Engineer: The target is a tetratricopeptide repeat protein 7B-like from Fabaceae, with this sequence: MAMTGKLFEAQSLNKEAFISYSISLSIEPDYIPSINSTAKLLIKLGMQSLPLARSFLMNALRLEPTNQDAWFNLGLVSKMEGSLQQAADCFQAAYELALSTPVQKFE

The starting minibinder is: SKRKKIWSLINQIVLILIYVLILEEEEEEGGGGSSEEVYYAIQIAKKKFKELSKEVKELDDDEDEDIKEPYNALKDILKKF

Modelled complex:
Amino acid sequence: MAMTGKLFEAQSLNKEAFISYSISLSIEPDYIPSINSTAKLLIKLGMQSLPLARSFLMNALRLEPTNQDAWFNLGLVSKMEGSLQQAADCFQAAYELALSTPVQKFE
Amino acid sequence: SKRKKIWSLINQIVLILIYVLILEEEEEEGGGGSSEEVYYAIQIAKKKFKELSKEVKELDDDEDEDIKEPYNALKDILKKF
């Protein structure tokens, strides 16, 4: 029963982190950092998981339309799906949010 | 609330499927003995999907497309198992 995370850590997937995300989302499904982290895992798992990743990211943007990470990850999903104009639009939104957040403090 | 319960079920099923995919990668690399874990994880995911389906059927057709999209995506993924 000795489960090592060595290989998954090398491939940037961690079983213990997965269990933690599962517990967090079971308790609070609207916790945006966990939604984003789950979407990132779905993106890493490949093309078959992209519709789910998109759905998670759209839910995060419904809850917080100014979430930079969700826009960036939606851009990644769109790019992987071949929707290059949509990806560019998403990346632009993430970039604009990054410019406004630390300097403007919610302008 | 009904939406919060539905998303909790979606999240649980998604995380089980991610766990299954991790296990399947381990089998390819390690050659080893996790088919039983995959089988039971899929049965748990299917059972939770039945519960999710019950909750989604109680929704009106026109207002909850943001829930039906991940529901349909999960349905399609689970057909493969």

Analyst: The structures here are computed, so every effect on binding is a prediction rather than a measurement.

Engineer: Do the binder mutations N11P and I22Q make it a weaker binder?

Analyst: Yes, it is predicted to be weaker. In the starting design, N11 rests against target L25 and F56, and I22 against target F8 and L13. The variant has no reliable pose, so its contacts are unknown. Proline may disrupt the first helix, and glutamine suits a hydrophobic patch poorly, but either could be responsible.

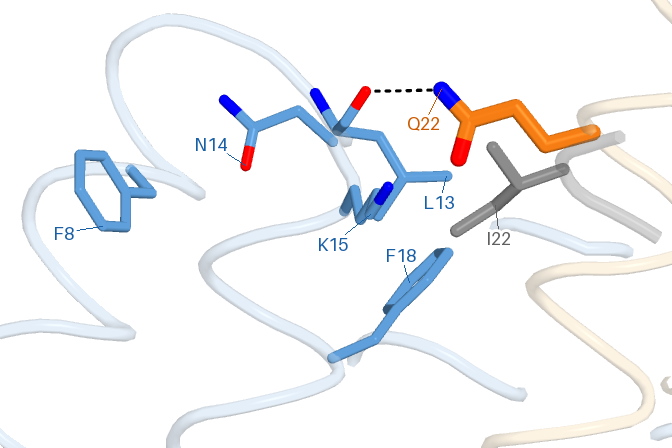
I22Q near target F8, L13 and F18, with the old side chain gray, the new one orange and target residues blue. Here and below, any dashes link polar atoms that lie close in one sampled model; the text counts only contacts that most of the models share.

Engineer: Might the starting design with K4R and A73Q be expected to bind more poorly?

Analyst: No, it should bind better, and it becomes the baseline. In the first helix, R4 keeps lysine's salt bridge to target E28 and contact with P29, and also pairs with D30. Arginine's broad charged group plausibly suits this acidic loop. In the third helix, Q73 reaches target P51 as well as L52. Both mutations may contribute.

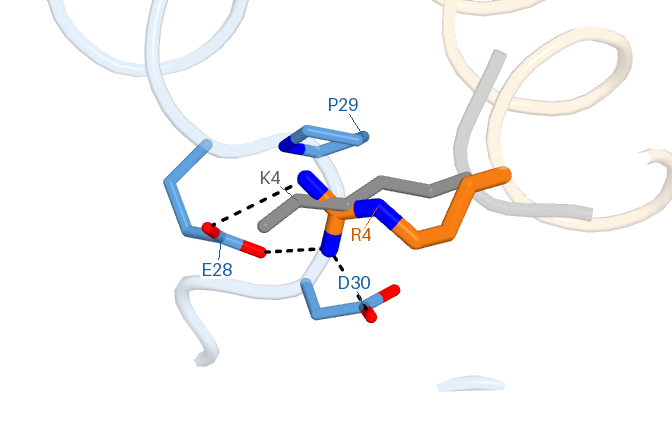
K4R beside target E28, P29 and D30.

Engineer: For R3Q with Q73Y, which way does binding move?

Analyst: Downward, in the prediction. Baseline R3 hydrogen-bonds to target N59, although it lies near the like-charged R62, and Q73 meets target P51 and L52. A tyrosine ring may fit poorly there, but the variant's placement is too uncertain to tell.

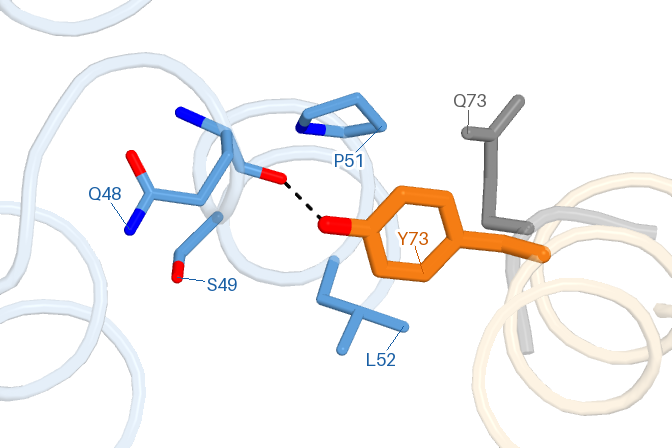
Q73Y near target Q48, S49, P51 and L52.

Engineer: Is L15H with L21M a gain or a loss, in your view?

Analyst: Seemingly a gain in modelled binding, so both carry forward. H15 preserves leucine's contacts with target F18 and S22 and adds a hydrogen bond to T38. Its ring offers both a packing surface and polar nitrogens, which suits this mixed patch. M21 meets target L45 just as leucine does, making histidine the likelier contributor.

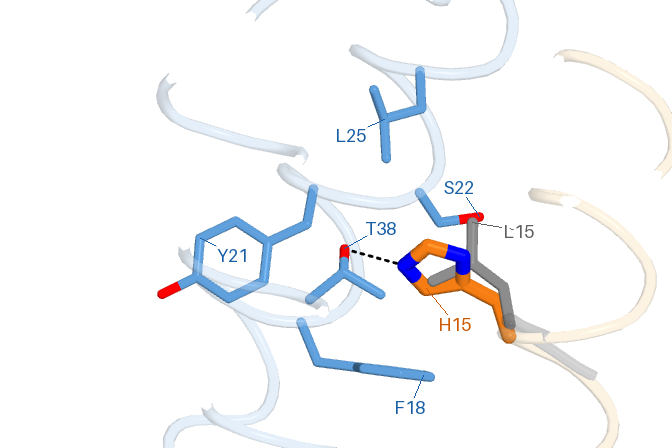
L15H among target F18, S22, L25 and T38.

Engineer: Does W7Q with P70S gain or lose affinity against that baseline?

Analyst: It loses predicted affinity. W7, in the first helix, covers target F56 and N59, whereas glutamine meets P29 instead. Binder I10 also loses target F56. In the third helix, S70 hydrogen-bonds to target S55, which proline simply rests against, but that apparently cannot offset the lost packing.

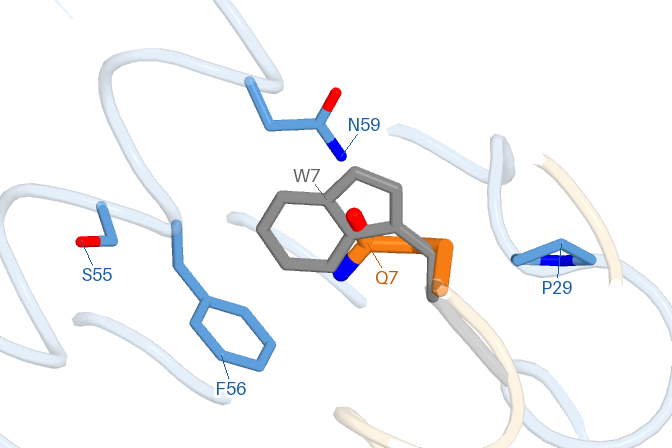
W7Q near target P29, F56 and N59.

Engineer: Is E26N with L74I expected to enhance or reduce affinity?

Analyst: It is expected to enhance it, and this becomes the baseline. E26, late in the first helix, has no stable partner, while N26 touches target L7 and hydrogen-bonds to Q11. I74 only grazes target L52, which leucine contacts more fully. The neutral amide may help, although its contacts do not persist in later models.

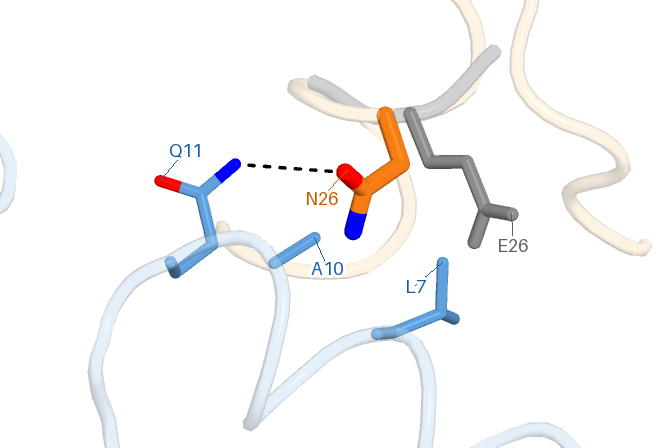
E26N near target L7, A10 and Q11.

Engineer: Would N11A and V14A weaken the binder?

Analyst: They are predicted to strengthen it, in fact, and both join the baseline. A11 retains asparagine's contacts with target L25 and F56. A14 keeps F56 but gives up valine's L42 and L52. Meanwhile, binder S8 gains target P29, H15 gains target L25, and Q73 bonds to the backbone of target P51. Small, helix-favoring residues may let the helix settle more snugly, even though binder D66 and I77 lose contacts.

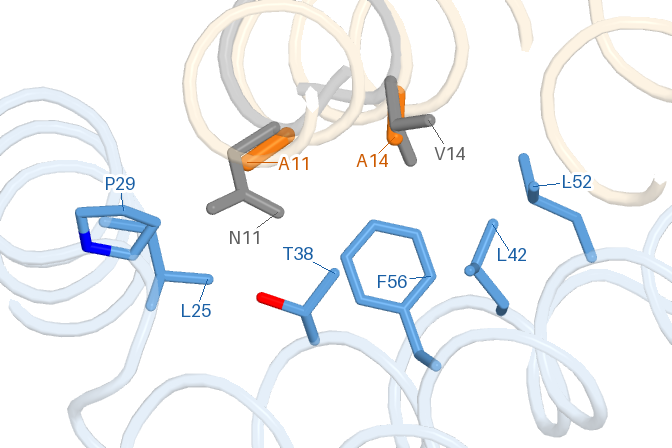
V14A and N11A facing target L25, L42, L52 and F56.

Engineer: Might W7Q with K80S bind more poorly?

Analyst: Yes, much poorer binding is expected. Glutamine again trades target F56 and N59 for P29, and binder A11 loses F56 too. S80, near the binder's end, drops lysine's hydrogen bond to target Q48. Removing the broad aromatic ring is the recurring suspect.

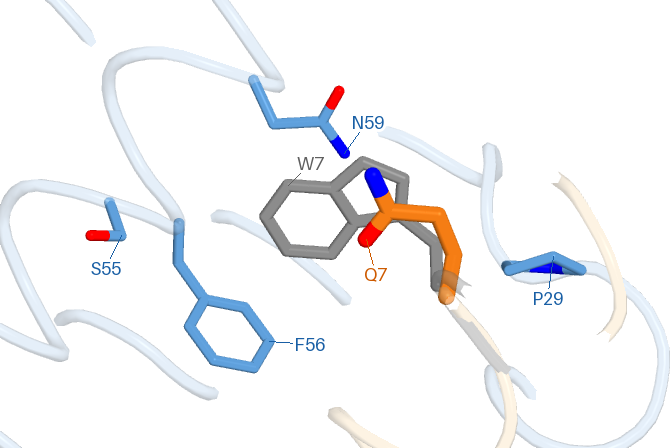
W7Q beside target P29, S55, F56 and N59.

Engineer: In which direction do E25Q and L78I take binding?

Analyst: Neither direction, as modelled, so the baseline stays. E25 only brushes target L45, while Q25 hydrogen-bonds to its backbone. Binder position 78 has no lasting target contact with either residue. A bond at the interface's edge may be worth little because water competes for it.

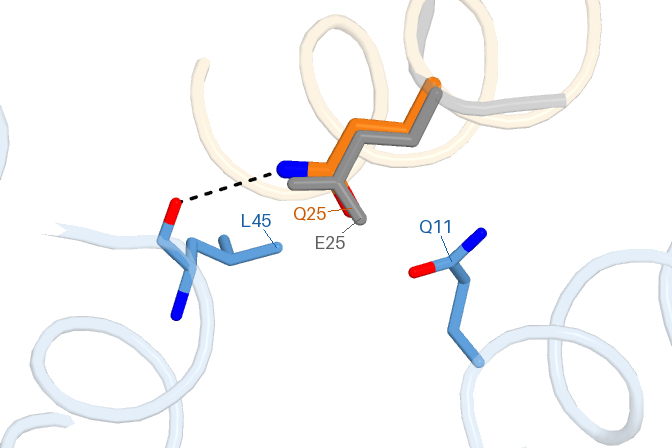
E25Q near target Q11 and L45.

Engineer: Would you call V38I with K80A a gain or a loss?

Analyst: Seemingly a wash in predicted binding, and neither is kept. Position 38, in the binder's second helix, stays clear of the target. A80 loses the hydrogen bond to target Q48 without apparent cost, which points to W7Q as the main problem in its pairing with K80S.

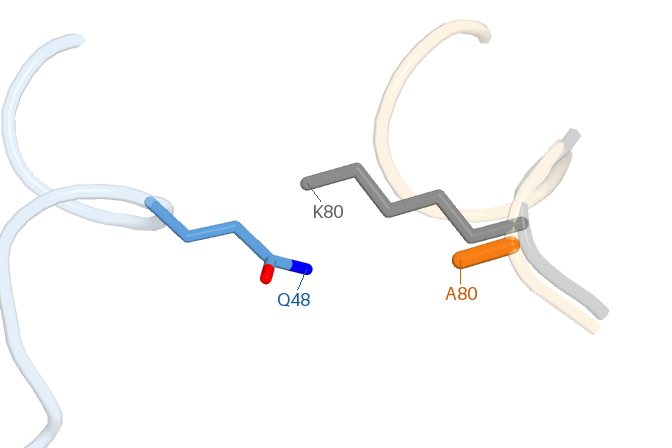
K80A near target Q48.

Engineer: Does R4H with A11M gain or lose affinity?

Analyst: It loses computed affinity. H4 still touches target P29, but being shorter and mostly neutral, it forms no salt bridge to E28 or D30. M11 adds target S26, I35 and T38 to alanine's contacts, while binder H15 loses target F18. Lost charge pairing, crowding or both could outweigh the extra contacts.

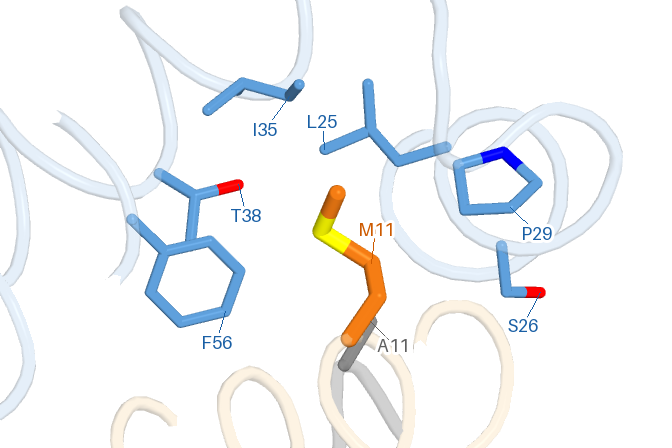
A11M among target L25, S26, I35, T38 and F56.

Engineer: Should L23Y with P70E enhance or reduce affinity?

Analyst: It is expected to reduce it sharply. Baseline L23 has no regular target partner, and P70 lies against target S55. Glutamate might put a charge where a compact residue fits better, but without a trustworthy pose the contacts cannot explain the result.

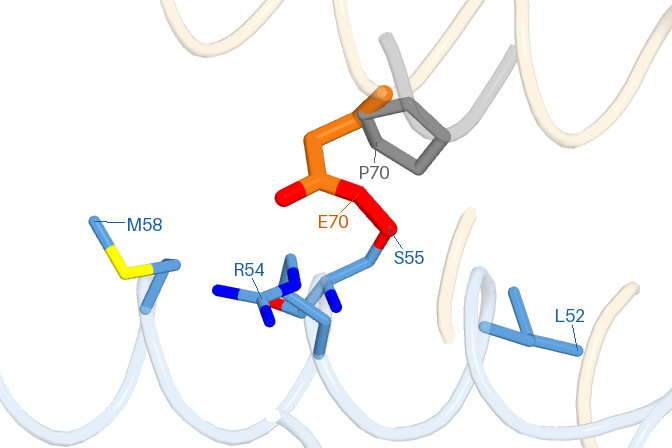
P70E near target L52, R54, S55 and M58.

Engineer: Do R3Q and R4Y together make a weaker binder?

Analyst: Yes, a far weaker one, by prediction. Q3 loses arginine's contact with target R62. Y4 keeps target P29 and bonds to the backbone of I27, but gives up the salt bridges to E28 and D30. A neutral ring seems a poor substitute for positive charge beside that loop.

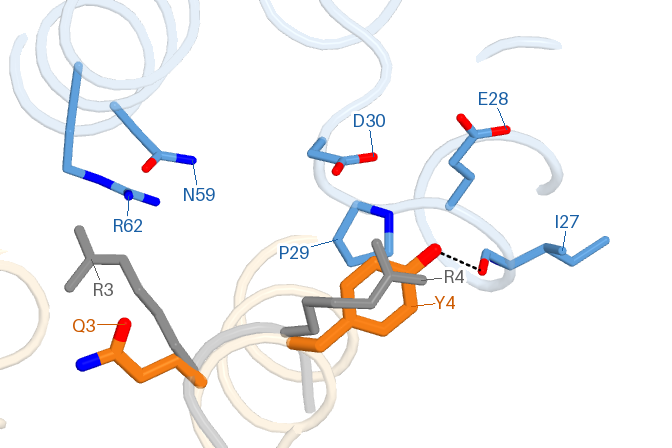
R4Y and R3Q near target I27, E28, D30 and R62.

Engineer: Might R3G with E69A be expected to bind more poorly?

Analyst: No, binding should be similar, and the baseline is unchanged. G3 loses contact with target R62, but also removes a like-charge repulsion. In the third helix, E69 and A69 both merely skim target S55. R3 looks dispensable, which casts more suspicion on the mutations paired with R3Q.

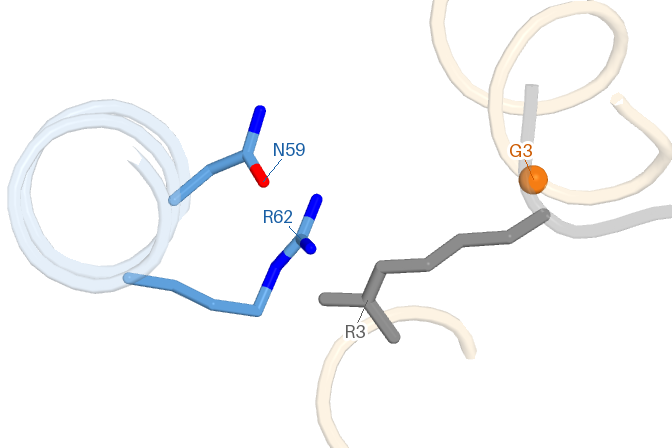
R3G near target N59 and R62.

Engineer: Which way does binding go with W7N and N26H?

Analyst: Steeply downward, in the model. Like glutamine, N7 meets target P29 and leaves F56 and N59. Binder R4 also loses its salt bridge to target D30. H26 touches target L7, where baseline N26 has no firm contact. Small amides apparently cannot replace tryptophan's flat surface.

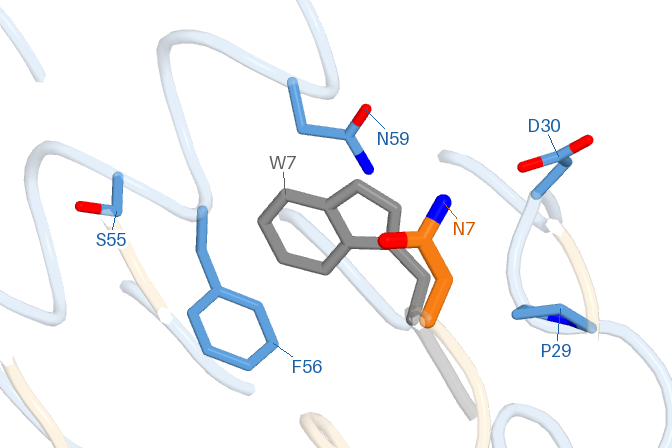
W7N near target P29, D30, F56 and N59.

Engineer: How about R4Y with A11L: a gain or a loss?

Analyst: Seemingly a large loss in predicted binding, with a shifted pose. Y4 again exchanges the salt bridges for a bond to the backbone of target I27. L11 keeps target F56 but swaps L25 for P29 and T38. Binder H15 loses target F18, as it does with M11, hinting that bulk here displaces the helix. Both designs also remove R4, however, so the causes stay entangled.

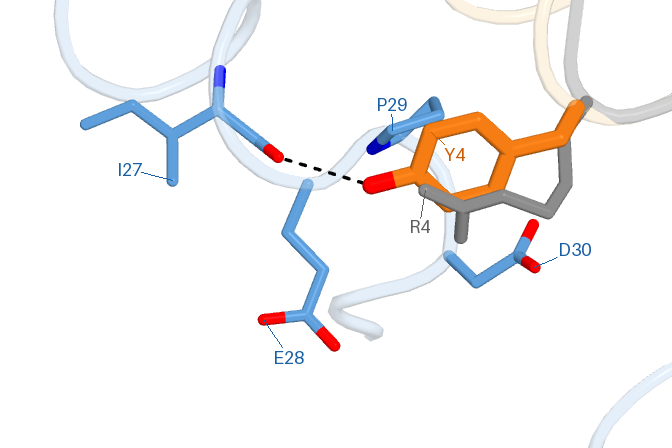
R4Y beside target I27, E28, P29 and D30.

Engineer: Does S8G with N26D gain or lose affinity?

Analyst: It loses modelled affinity. S8 hydrogen-bonds to the backbone of target S26 and contacts P29. Glycine lacks that hydroxyl, only grazes target L25 and P29, and may loosen the helix. D26 brings a negative charge into glancing contact with target M3 and L7, where N26 has no stable partner. Either mutation could hurt.

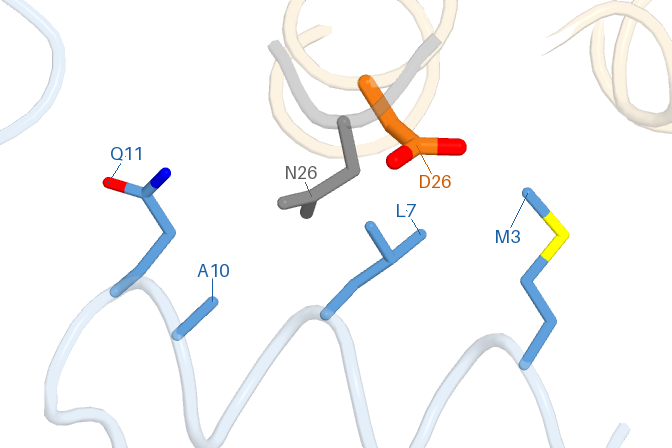
N26D near target M3, L7, A10 and Q11.

Engineer: Is H15N with E69S expected to enhance or reduce affinity?

Analyst: It is expected to reduce it greatly. H15 spans target F18, S22, L25 and T38, hydrogen-bonding to the last, whereas N15 retains only S22. S69 skims target S55 much as glutamate does. Since alanine is tolerated at binder position 69, losing the histidine ring is the likelier cause.

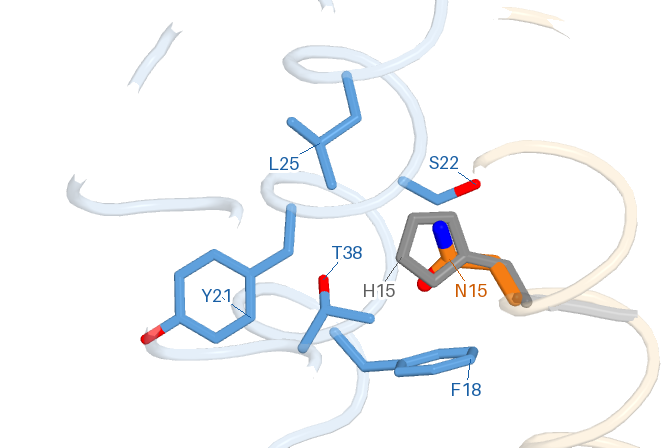
H15N among target F18, S22, L25 and T38.

Engineer: Do A14R and L23A weaken the binder?

Analyst: Yes, they are predicted to weaken it severely. A14 sits against target F56, while L23 has no consistent target contact. A long, charged arginine probably fits badly on that hydrophobic surface, though no dependable pose emerges to confirm it, and L23A could affect the binder's own fold.

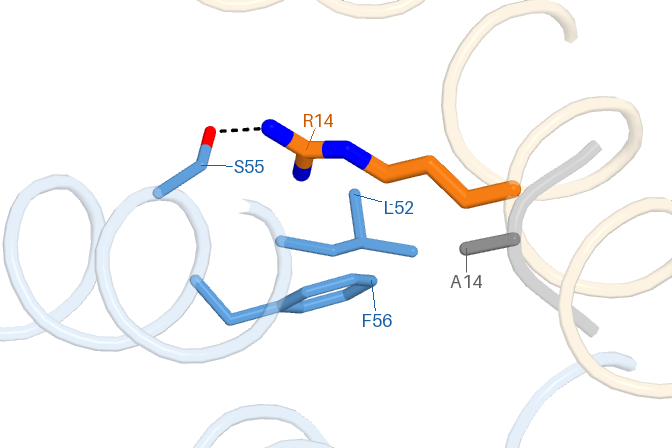
A14R near target L52, S55 and F56.

Engineer: Which design is best overall?

Analyst: The baseline carrying K4R, N11A, V14A, L15H, L21M, E26N, A73Q and L74I. It has a confidently modelled interface and is predicted to bind far better than the start. Its sequence is: SKRRKIWSLIAQIAHILIYVMILEENEEEGGGGSSEEVYYAIQIAKKKFKELSKEVKELDDDEDEDIKEPYNQIKDILKKF

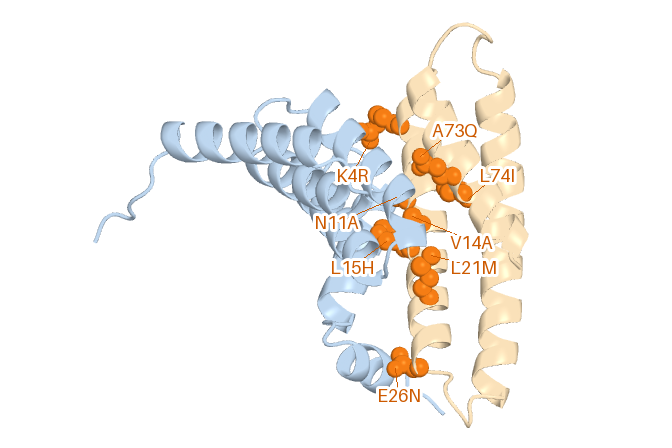
The final complex, with the target pale blue, the binder pale orange and side chains that differ from the start as orange spheres.

Engineer: So what does this target want from a binder?

Analyst: The predictions favor a first helix that lays large and small side chains along a mostly hydrophobic surface. Binder W7, I10, A11 and A14 gather around target F56, with a broad aromatic at 7 and small residues at 11 and 14. Binder position 4 favors arginine for target E28 and D30, and position 8 a small hydrogen-bonding residue for the S26 backbone. Histidine at 15 combines packing with a bond to target T38. Hydrophobic I18, M21 and I22 continue the interface across target F18, L41, L42, L45, F8 and L13.

From the binder's third helix, compact P70, polar Q73 and hydrophobic I74 cover target S55, P51 and L52. Binder positions 3, 25, 38, 69, 78 and 80 appear tolerant of the substitutions tried.

The predictions argue against small amides at binder positions 7 and 15, losing the positive charge at 4, proline or bulk at 11, and arginine at 14. Because the mutations come in pairs, each of these preferences remains an inference.